# Tuning an antibody against a Dabb family protein

The target is a Dabb family protein from Oceanispirochaeta, possibly one domain of a longer chain. The binding site is largely helical, with strand and loop residues alongside. The binder is an antibody Fv, made of heavy (HC) and light (LC) chain variable domains.

Target sequence: MIKHVVMWTLKDKTKAEELKKAIDSMKGKISSLTDIECGINYNENADCDLVLISMHKTRQDLDAYQVDPIHKEVGVLIGGSVSSRHAVDFEY

Starting design: VH: QVHLEESGGGLVKPGGSLRLSCVASGFTFSSYFMSWIRQAPGKGLEWLSYISATGSVTSNADSMKGRFTISRDNARSSLYLQVHSLRVEDTAVYYCARNNEDFDFVHDLFGHWGQGTLVTVSS VL: QSALTQPPSASGTPGQRVTISCSGSSSNSGRYLMHWYQQLPGTAPKLLIYSNEVGHSGVPDRFSGSRSGTSASLAISGLRSEDEADYYCAAIDISANQTVFGTGTKVTVL

Predicted starting complex, target first:
């Protein structure tokens, strides 16, 4: 099992709900995606504004998820909205 | 520092085959998607193919379907392009490129390129 | 297959501002992030601007990108002789699962 964790800072923090809605909309629509959740930071002292946590059965499924057309469409929206990215992938 | 070095180009007759190679260093090769891009003499850039970090997913441009096979050997930090049934219009410099992971959702960005290997298809 | 359209050439004298347009079909240029590559004579391309406006590491601030509707632009302020190169825009075509490069613009410094 793989967890894929990504944290972003947003160019415009008021877009956080729109981005969360787009990320959450992928749940159940991509066969290589076992589960996904998106959180909006509530702590004004924290380093990042938005987090994605996705779960995949294998590293191959994570690869397939990243190139899925649904993921790519969400990625265009995310890529235009963020100013920094930090990521970690791990087996559990 | 990231370094990509292509090889395997040369003169070949129409209908022939070549195997292009790209050796990577200065980064963890197995963590990155990789691409092949070509440029015919005096012409623009044409994306050909990518391969995922594990090698489990590939994509080819429609014009290359059935004639080109991308592969990788993560133990040797090497990327390959097997080309078959070569035509005169396949004459080009072939570039190896690392897909950039700066944006989690964008794998169509090429931050590092090799210097290319020339393939000439001529009778 | 289909390419993003750029003017074939642009020119200026040192110190001038030069702009290069990039346009395609509404689905290519209106929806997706635009990237820009520089290719100096006899060399491989290098990434210049990504995600419409973000400068790649080590790229001088005099290079800037912008987007308006279905068109994108690269601007070179304070033109220098070393800026003489070919410039390509690029975007993903998600429906075709392909990267599409522009037709290219040769910038000449007079």
């Amino acid at each position: 099992m793989i967890k894929h964790v990504v944290m972003w800072t947003l160019k415009d923090k008021t877009k956080a709900e729109e981005l969360k809605k787009a990320i959450d909309s992928m749940k159940g629509k991509i066969s290589s995606l076992t589960d996904i959740e998106c959180g909006i930071n509530y702590n004004e002292n924290a380093d990042c504004d938005l987090v994605l946590i996705s779960m995949h059965k294998t590293r191959q499924d994570l690869d397939a998820y990243q190139v899925d057309p649904i993921h790519k469409e969400v990625g265009v929206l995310i890529g235009g909205s963020v100013s920094s990215r930090h990521a970690v992938d791990f087996e559990y | 520092q990231v370094h990509l070095e292509e090889s395997g180009g040369g003169l070949v007759k129409p209908g022939g085959s070549l195997r292009l190679s790209c050796v990577a260093s200065g980064f963890t090769f197995s963590s990155y998607f990789m691409s092949w891009i070509r440029q015919a003499p005096g012409k623009g850039l044409e994306w050909l193919s990518y391969i995922s970090a594990t090698g489990s997913v590939t994509s080819n441009a429609d014009s290359m379907k059935g004639r080109f096979t991308i592969s990788r050997d993560n133990a040797r930090s090497s990327l390959y392009l097997q080309v078959h049934s070569l035509r005169v219009e396949d004459t080009a410099v072939y570039y190896c490129a690392r897909n950039n992971e700066d944006f989690d959702f964008v794998h169509d960005l090429f931050g590092h390129w090799g210097q290319g290997t020339l393939v000439t298809v001529s009778s | 297959q289909s390419a993003l359209t750029q003017p074939p050439s642009a020119s200026g004298t040192p110190g001038q501002r030069v702009t290069i347009s990039c346009s395609g079909s509404s689905s290519n240029s209106g929806r997706y992030l635009m990237h820009w590559y520089q290719q100096l004579p006899g060399t491989a391309p290098k990434l210049l601007i990504y995600s419409n406006e973000v400068g790649h590491s080590g790229v001088p601030d005099r290079f800037s990108g912008s987007r308006s509707g279905t068109s994108a632009s690269l601007a070179i302020s304070g033109l220098r002789s070393e800026d003489e190169a070919d410039y390509y825009c690029a975007a993903i075509d998600i429906s075709a699962n392909q990267t599409v490069f522009g037709t290219g613009t040769k910038v000449t410094v007079l």

All structures and mutation effects here come from computational prediction, and none has been measured. Numbering is sequential along each chain. Binder residues are marked HC or LC, and unmarked ones belong to the target.

Initially, HC CDR-H1 and CDR-H2 gather around Asp63 and Val67, CDR-H3 lies along the stretch from Gln66 to Val82, and the LC meets Lys72, Glu73 and Val76. Each trial mutates the best design so far and is compared with it. Only changes predicted to help are carried forward.

## Trial 1: tyrosine in place of HC Ser52, tryptophan in place of HC Val57

What do two aromatic rings do in CDR-H2?

Prediction: The pair is very harmful. HC Ser52 originally hydrogen-bonds to Asp63, while HC Val57 rests against Asp63, Ala64 and Val67. The mutant cannot be placed reliably on the target. Crowding is plausible, but neither mutation can be singled out.

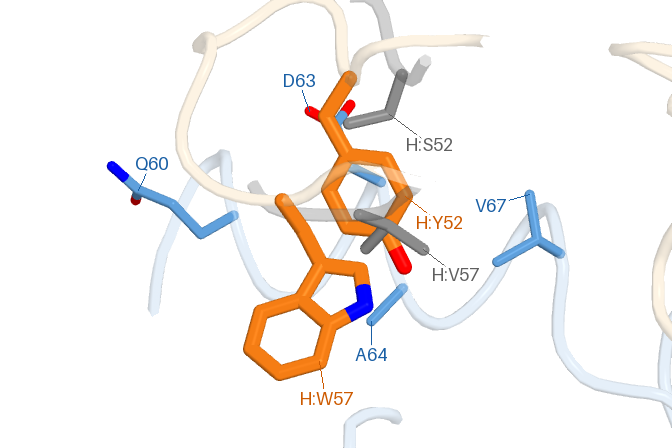
Tyrosine at HC 52 and tryptophan at HC 57 near Gln60, Asp63, Ala64 and Val67, with old side chains gray, new ones orange and target residues blue. In every panel, a dashed line is a polar contact in that particular model; the discussion ignores those that don't recur across predictions.

## Trial 2: tryptophan in place of HC Phe33

How does a larger ring fare in CDR-H1?

Prediction: It is harmful. Tryptophan keeps phenylalanine's contacts with Asp63 and Val67 and adds Gln66. However, HC Ala53 loses its backbone hydrogen bond to Asp63 and HC Phe105 leaves Ile78, suggesting that the ring disturbs the fit elsewhere.

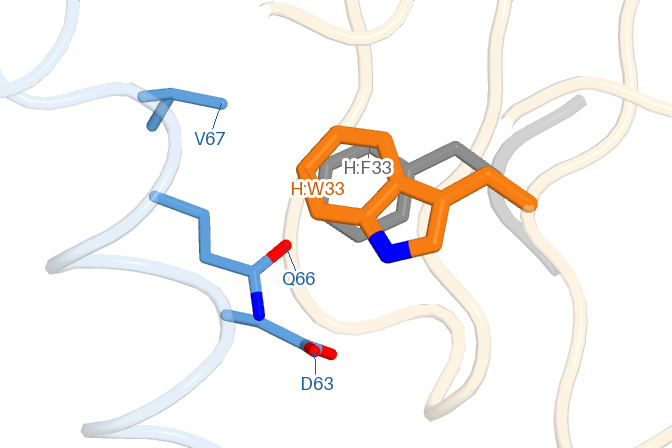
Tryptophan at HC 33 with Asp63, Gln66 and Val67.

## Trial 3: methionine in place of HC Val57

What about a longer, flexible side chain in CDR-H2?

Prediction: The swap is harmless. Methionine covers Asp63, Ala64 and Val67 just as valine does, so either nonpolar residue seems adequate.

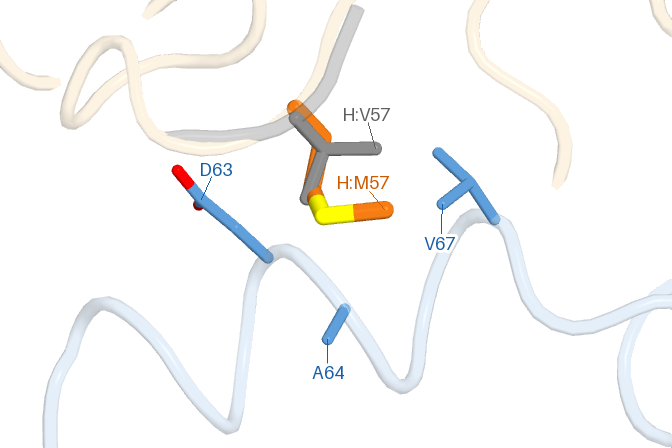
Methionine at HC 57 with Asp63, Ala64 and Val67.

## Trial 4: isoleucine in place of HC Ser56

How does CDR-H2 respond to a branched hydrophobic residue?

Prediction: This proves very harmful. Isoleucine touches Gln60 as serine does, while LC Ile94 loses contact with Lys72. The added bulk finds no new partner and may shift the antibody.

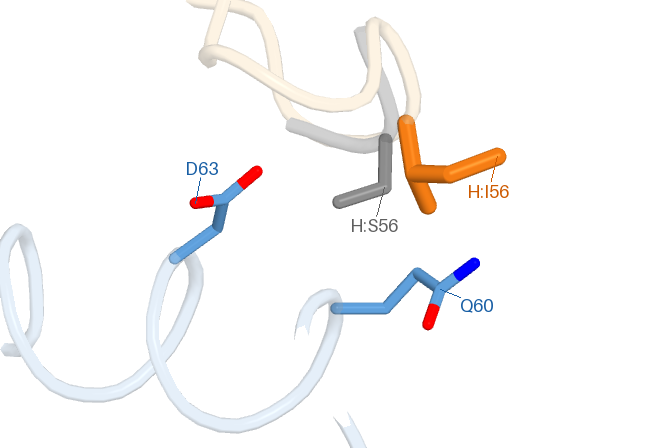
Isoleucine at HC 56 with Gln60 and Asp63.

## Trial 5: leucine in place of HC His107

What happens when this CDR-H3 residue turns nonpolar?

Prediction: The mutation is harmless. Leucine still leans on Gln66 but cannot make histidine's hydrogen bond to it, and HC Val57 slips off Val67. That bond appears dispensable.

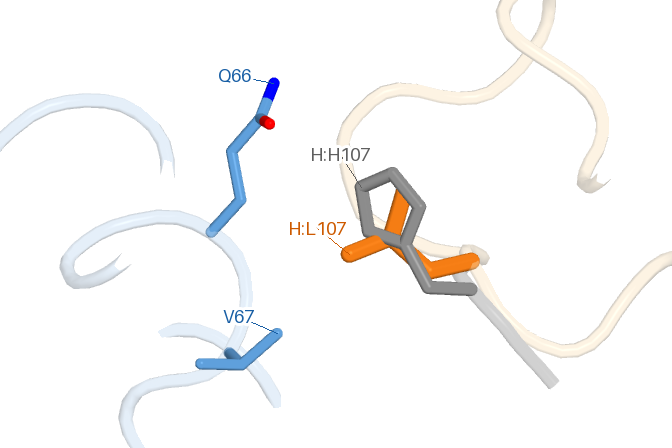
Leucine at HC 107 with Gln66 and Val67.

## Trial 6: lysine in place of LC Arg31

Are the two positive residues interchangeable in CDR-L1?

Prediction: The exchange comes out harmless. Arginine's salt bridge to Glu73 gives way to faint contact with Glu73 and Val76, while HC Val106 gains Gly75. Either the bridge contributes little or the new packing compensates.

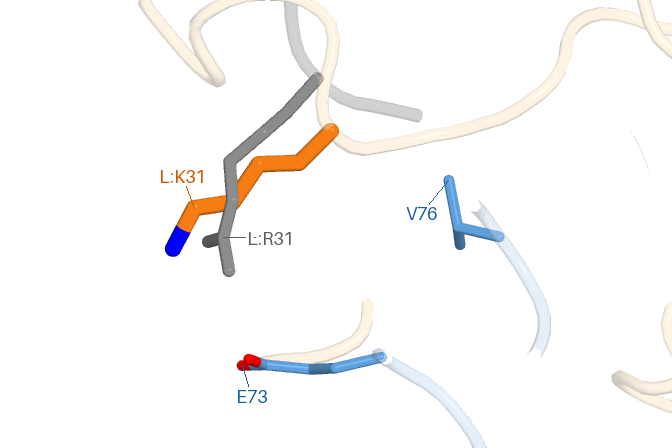
Lysine at LC 31 with Glu73 and Val76.

## Trial 7: glutamine in place of HC Ser56

How does a longer polar residue fare here?

Prediction: Glutamine is very harmful. The Gln60 contact persists, but HC Val57 loses Val67. Since polar glutamine and nonpolar isoleucine both do badly, size is the likelier problem.

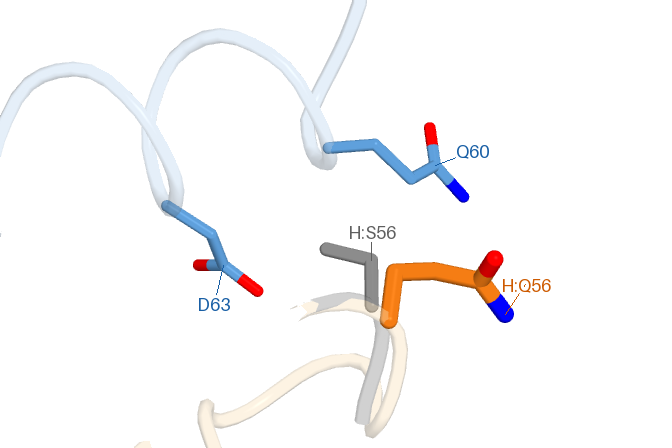
Glutamine at HC 56 with Gln60 and Asp63.

## Trial 8: leucine in place of LC Ser51

What does extra hydrophobic bulk do in CDR-L2?

Prediction: It is harmless, with no real gain. Leucine settles against Gly79, which serine only grazes. HC Asp102 adds a backbone hydrogen bond to Arg85, and HC Asp104 reaches His4. More contact does not always improve a prediction.

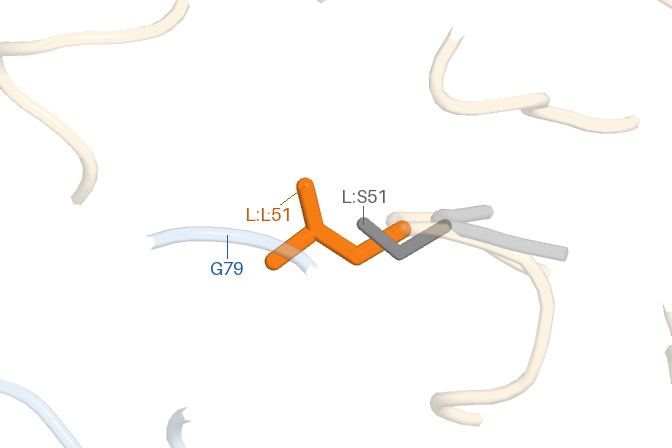
Leucine at LC 51 with Gly79.

## Trial 9: leucine in place of HC Ala53

What follows from enlarging this CDR-H2 alanine?

Prediction: The effect is harmful. Both residues make the same backbone hydrogen bond to Asp63, so the contacts leave the decline unexplained.

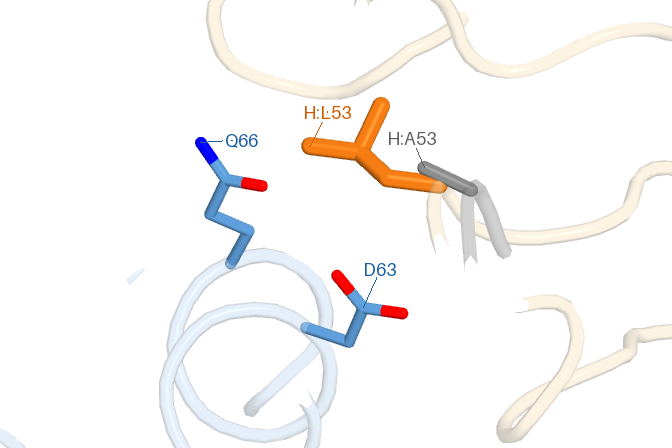
Leucine at HC 53 with Asp63 and Gln66.

## Trial 10: threonine in place of HC Asp104

How does CDR-H3 fare with a small, uncharged residue here?

Prediction: Threonine is harmful. It meets Gly75 and Gly79, whereas aspartate has no consistent partner, and HC Phe103 gains a backbone hydrogen bond to Trp8. These gains do not account for the result.

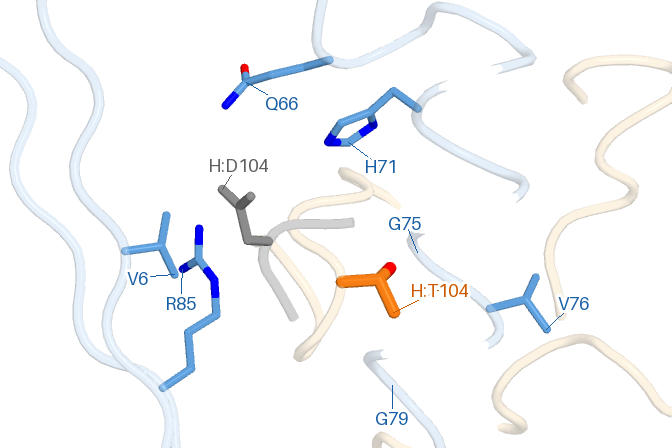
Threonine at HC 104 with Val6, Gln66, His71, Gly75, Val76, Gly79 and Arg85.

## Trial 11: aspartate in place of HC Ser56, serine in place of HC Asp104

What if a negative charge moves from CDR-H3 to CDR-H2?

Prediction: Together the mutations are very harmful. HC Asp56 still touches Gln60, and HC Ser104 only brushes His71. HC Thr54 and HC Val57 lose packing against Asp63, and HC Phe105 loses Ile78. Repulsion from Asp63 could contribute, though the two effects cannot be separated.

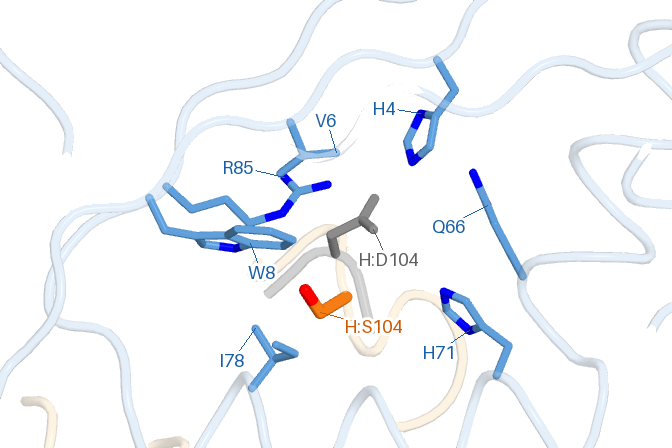
Serine at HC 104 with His4, Val6, Trp8, Gln66, His71, Ile78 and Arg85.

## Trial 12: serine in place of HC Ala53, methionine in place of LC Val54

What comes of changing CDR-H2 and CDR-L2 together?

Prediction: The combination is helpful, and both mutations are carried forward. HC Ser53 only skims Asp63, where alanine makes a backbone hydrogen bond. LC Met54 lightly reaches Lys11 and Ser83, where valine has no steady partner. A new salt bridge between HC Asp102 and Arg85 may explain the gain, which cannot be assigned to either mutation.

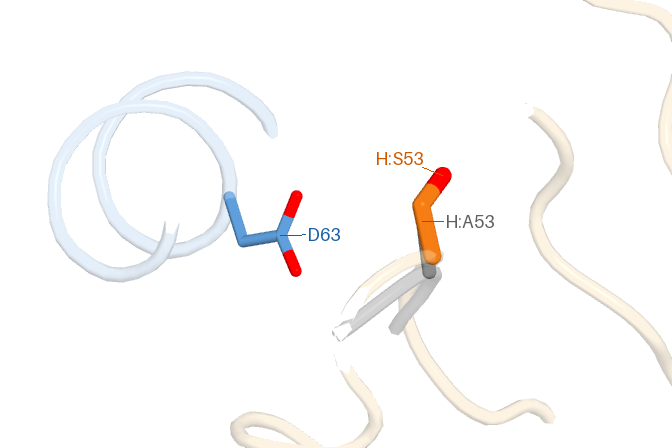
Serine at HC 53 with Asp63.

## Trial 13: arginine in place of LC Ile94

How does a positive charge fare in CDR-L3?

Prediction: It is very harmful. Arginine forms a salt bridge with Glu73 but gives up isoleucine's packing against Lys72 and Glu73. The HC Asp102 bridge to Arg85 and the HC His107 bond to Gln66's backbone also vanish. A nonpolar residue probably suits Lys72's hydrocarbon stem better than a like charge does.

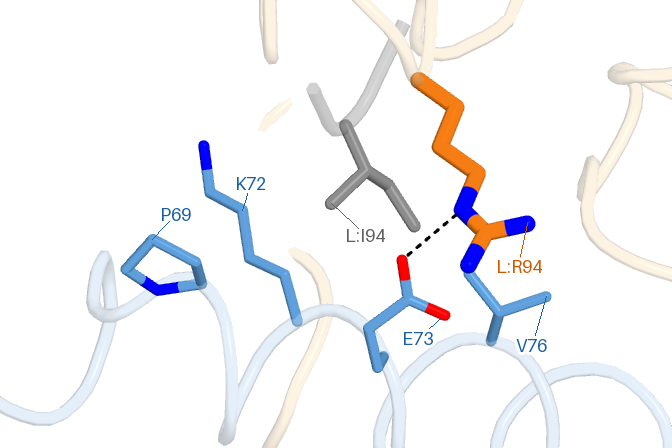
Arginine at LC 94 with Pro69, Lys72, Glu73 and Val76.

## Trial 14: tryptophan in place of HC Asp104

What does a large aromatic residue do in mid CDR-H3?

Prediction: This mutation is helpful and joins the best design so far. Where aspartate has no lasting contact, tryptophan nestles among Trp8, Met26, Leu52, His71, Val74, Gly75 and Ile78, and hydrogen-bonds to His71, including its backbone. It seems to fill a mostly hydrophobic pocket beyond threonine's reach. HC Phe103 gains a backbone hydrogen bond to Trp8, and HC Glu101 takes over the Arg85 salt bridge from HC Asp102.

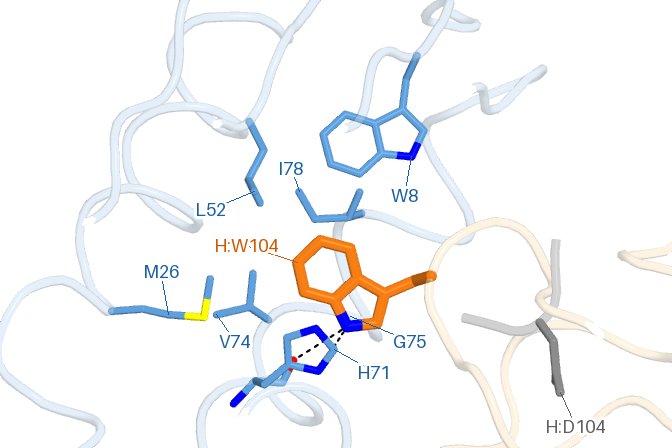
Tryptophan at HC 104 with Trp8, Met26, Leu52, His71, Val74, Gly75 and Ile78, the old binder laid onto the new pose.

## Trial 15: glycine in place of HC Trp104

What happens with no side chain at this position?

Prediction: Removing it is very harmful. Glycine has only glancing contact with His71, Gly75, Ile78 and Gly79, and the hydrogen bonds to His71 disappear. HC Phe105 moves from Lys72 and Gly75 to His4 and Val6, suggesting that tryptophan also anchors the loop.

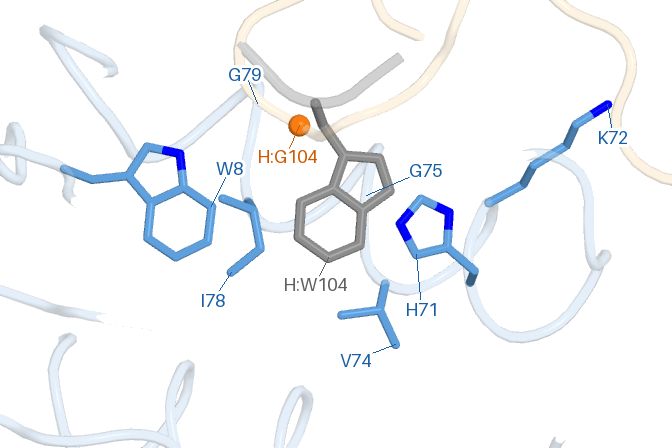
Glycine at HC 104 with Trp8, His71, Lys72, Val74, Gly75, Ile78 and Gly79.

## Trial 16: aspartate in place of HC Glu101, tryptophan in place of LC Tyr32

How do a shorter acid in CDR-H3 and a larger ring in CDR-L1 combine?

Prediction: The pair is harmless. Aspartate keeps the Arg85 salt bridge, without glutamate's packing. LC Trp32 loses tyrosine's contact with Val76, but LC Asn28 and LC Arg31 pick up that residue, perhaps compensating.

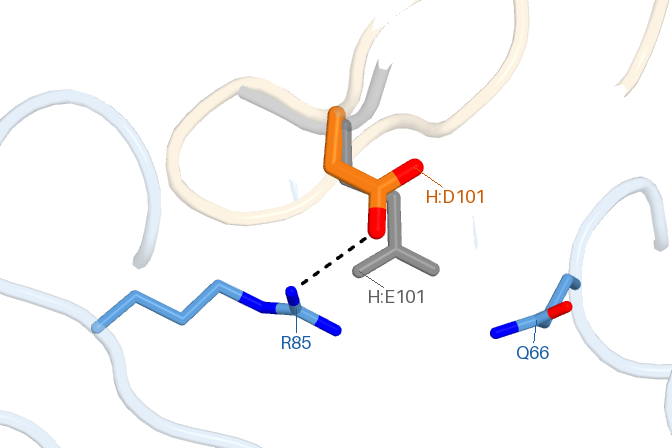
Aspartate at HC 101 with Gln66 and Arg85.

## Trial 17: tryptophan in place of HC Phe33

How does the mutation from trial 2 fare in the present design?

Prediction: Here it is helpful, and it is kept. Tryptophan again adds Gln66 to the Asp63 and Val67 contacts. LC Arg31 gains a salt bridge to Glu73 and LC Ile94 a backbone hydrogen bond to Lys72, although HC Ser53 and LC Asn97 lose hydrogen bonds to Asp63 and Lys72, respectively. The intervening mutations may have changed the pose enough to accommodate the ring.

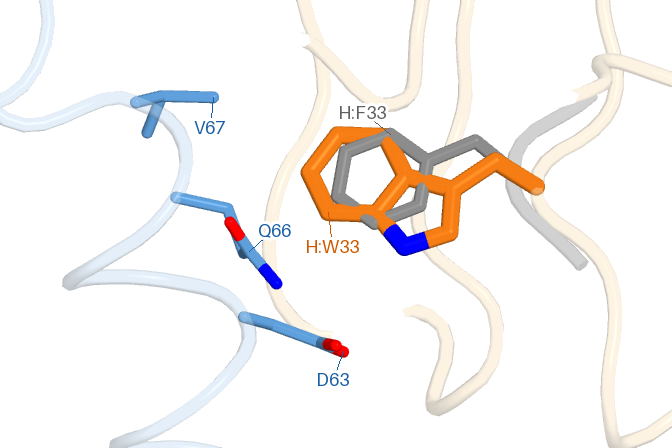
Tryptophan at HC 33 with Asp63, Gln66 and Val67.

## Trial 18: serine in place of HC Phe103

What if this CDR-H3 ring becomes small and polar?

Prediction: The change is very harmful. Phenylalanine lies across Val82, Ser83 and Ser84, with its backbone bonded to Trp8, while serine holds no stable contact. HC Glu101 also trades its Arg85 salt bridge for a backbone hydrogen bond. The ring probably braces the loop against the strand.

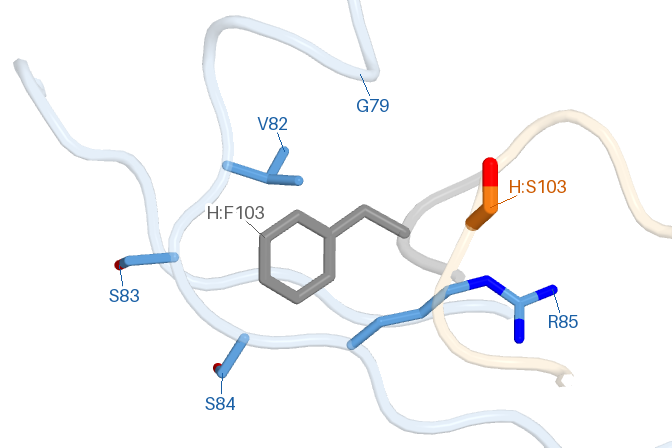
Serine at HC 103 with Gly79, Val82, Ser83, Ser84 and Arg85.

## What this target wants from a binder

The best design overall comes from trial 17 and carries HC Trp33, HC Ser53, HC Trp104 and LC Met54. It is predicted to be far better than the start, with a confidently modelled interface.

Final design: VH: QVHLEESGGGLVKPGGSLRLSCVASGFTFSSYWMSWIRQAPGKGLEWLSYISSTGSVTSNADSMKGRFTISRDNARSSLYLQVHSLRVEDTAVYYCARNNEDFWFVHDLFGHWGQGTLVTVSS VL: QSALTQPPSASGTPGQRVTISCSGSSSNSGRYLMHWYQQLPGTAPKLLIYSNEMGHSGVPDRFSGSRSGTSASLAISGLRSEDEADYYCAAIDISANQTVFGTGTKVTVL

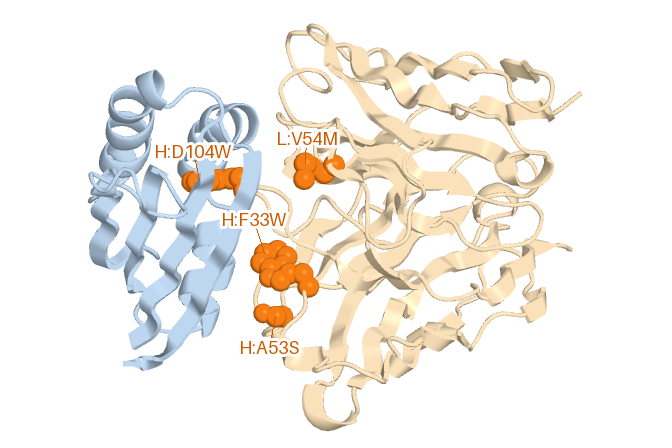
The final complex, with the target pale blue, the binder pale orange and side chains that differ from the start as orange spheres.

The predictions favor an aromatic anchor in CDR-H3: tryptophan at HC 104 in the pocket lined by Trp8, Met26, Leu52 and Ile78, and phenylalanine at HC 103 over Val82 to Ser84. Beside them, an acid at HC 101 pairs with Arg85. Tryptophan at HC 33, against Asp63, Gln66 and Val67, is favored only in the later design.

Around Gln60 and Asp63, the predictions favor a compact CDR-H2, with serine at HC 56 and with HC Ser52 and HC Thr54 hydrogen-bonding to Asp63. Against Lys72 they prefer nonpolar isoleucine at LC 94. HC 57, HC 107, LC 31 and LC 51 tolerate the single swaps tried.

They argue against small residues at HC 103 or HC 104, larger ones at HC 56, leucine at HC 53, paired aromatics at HC 52 and HC 57, and arginine at LC 94.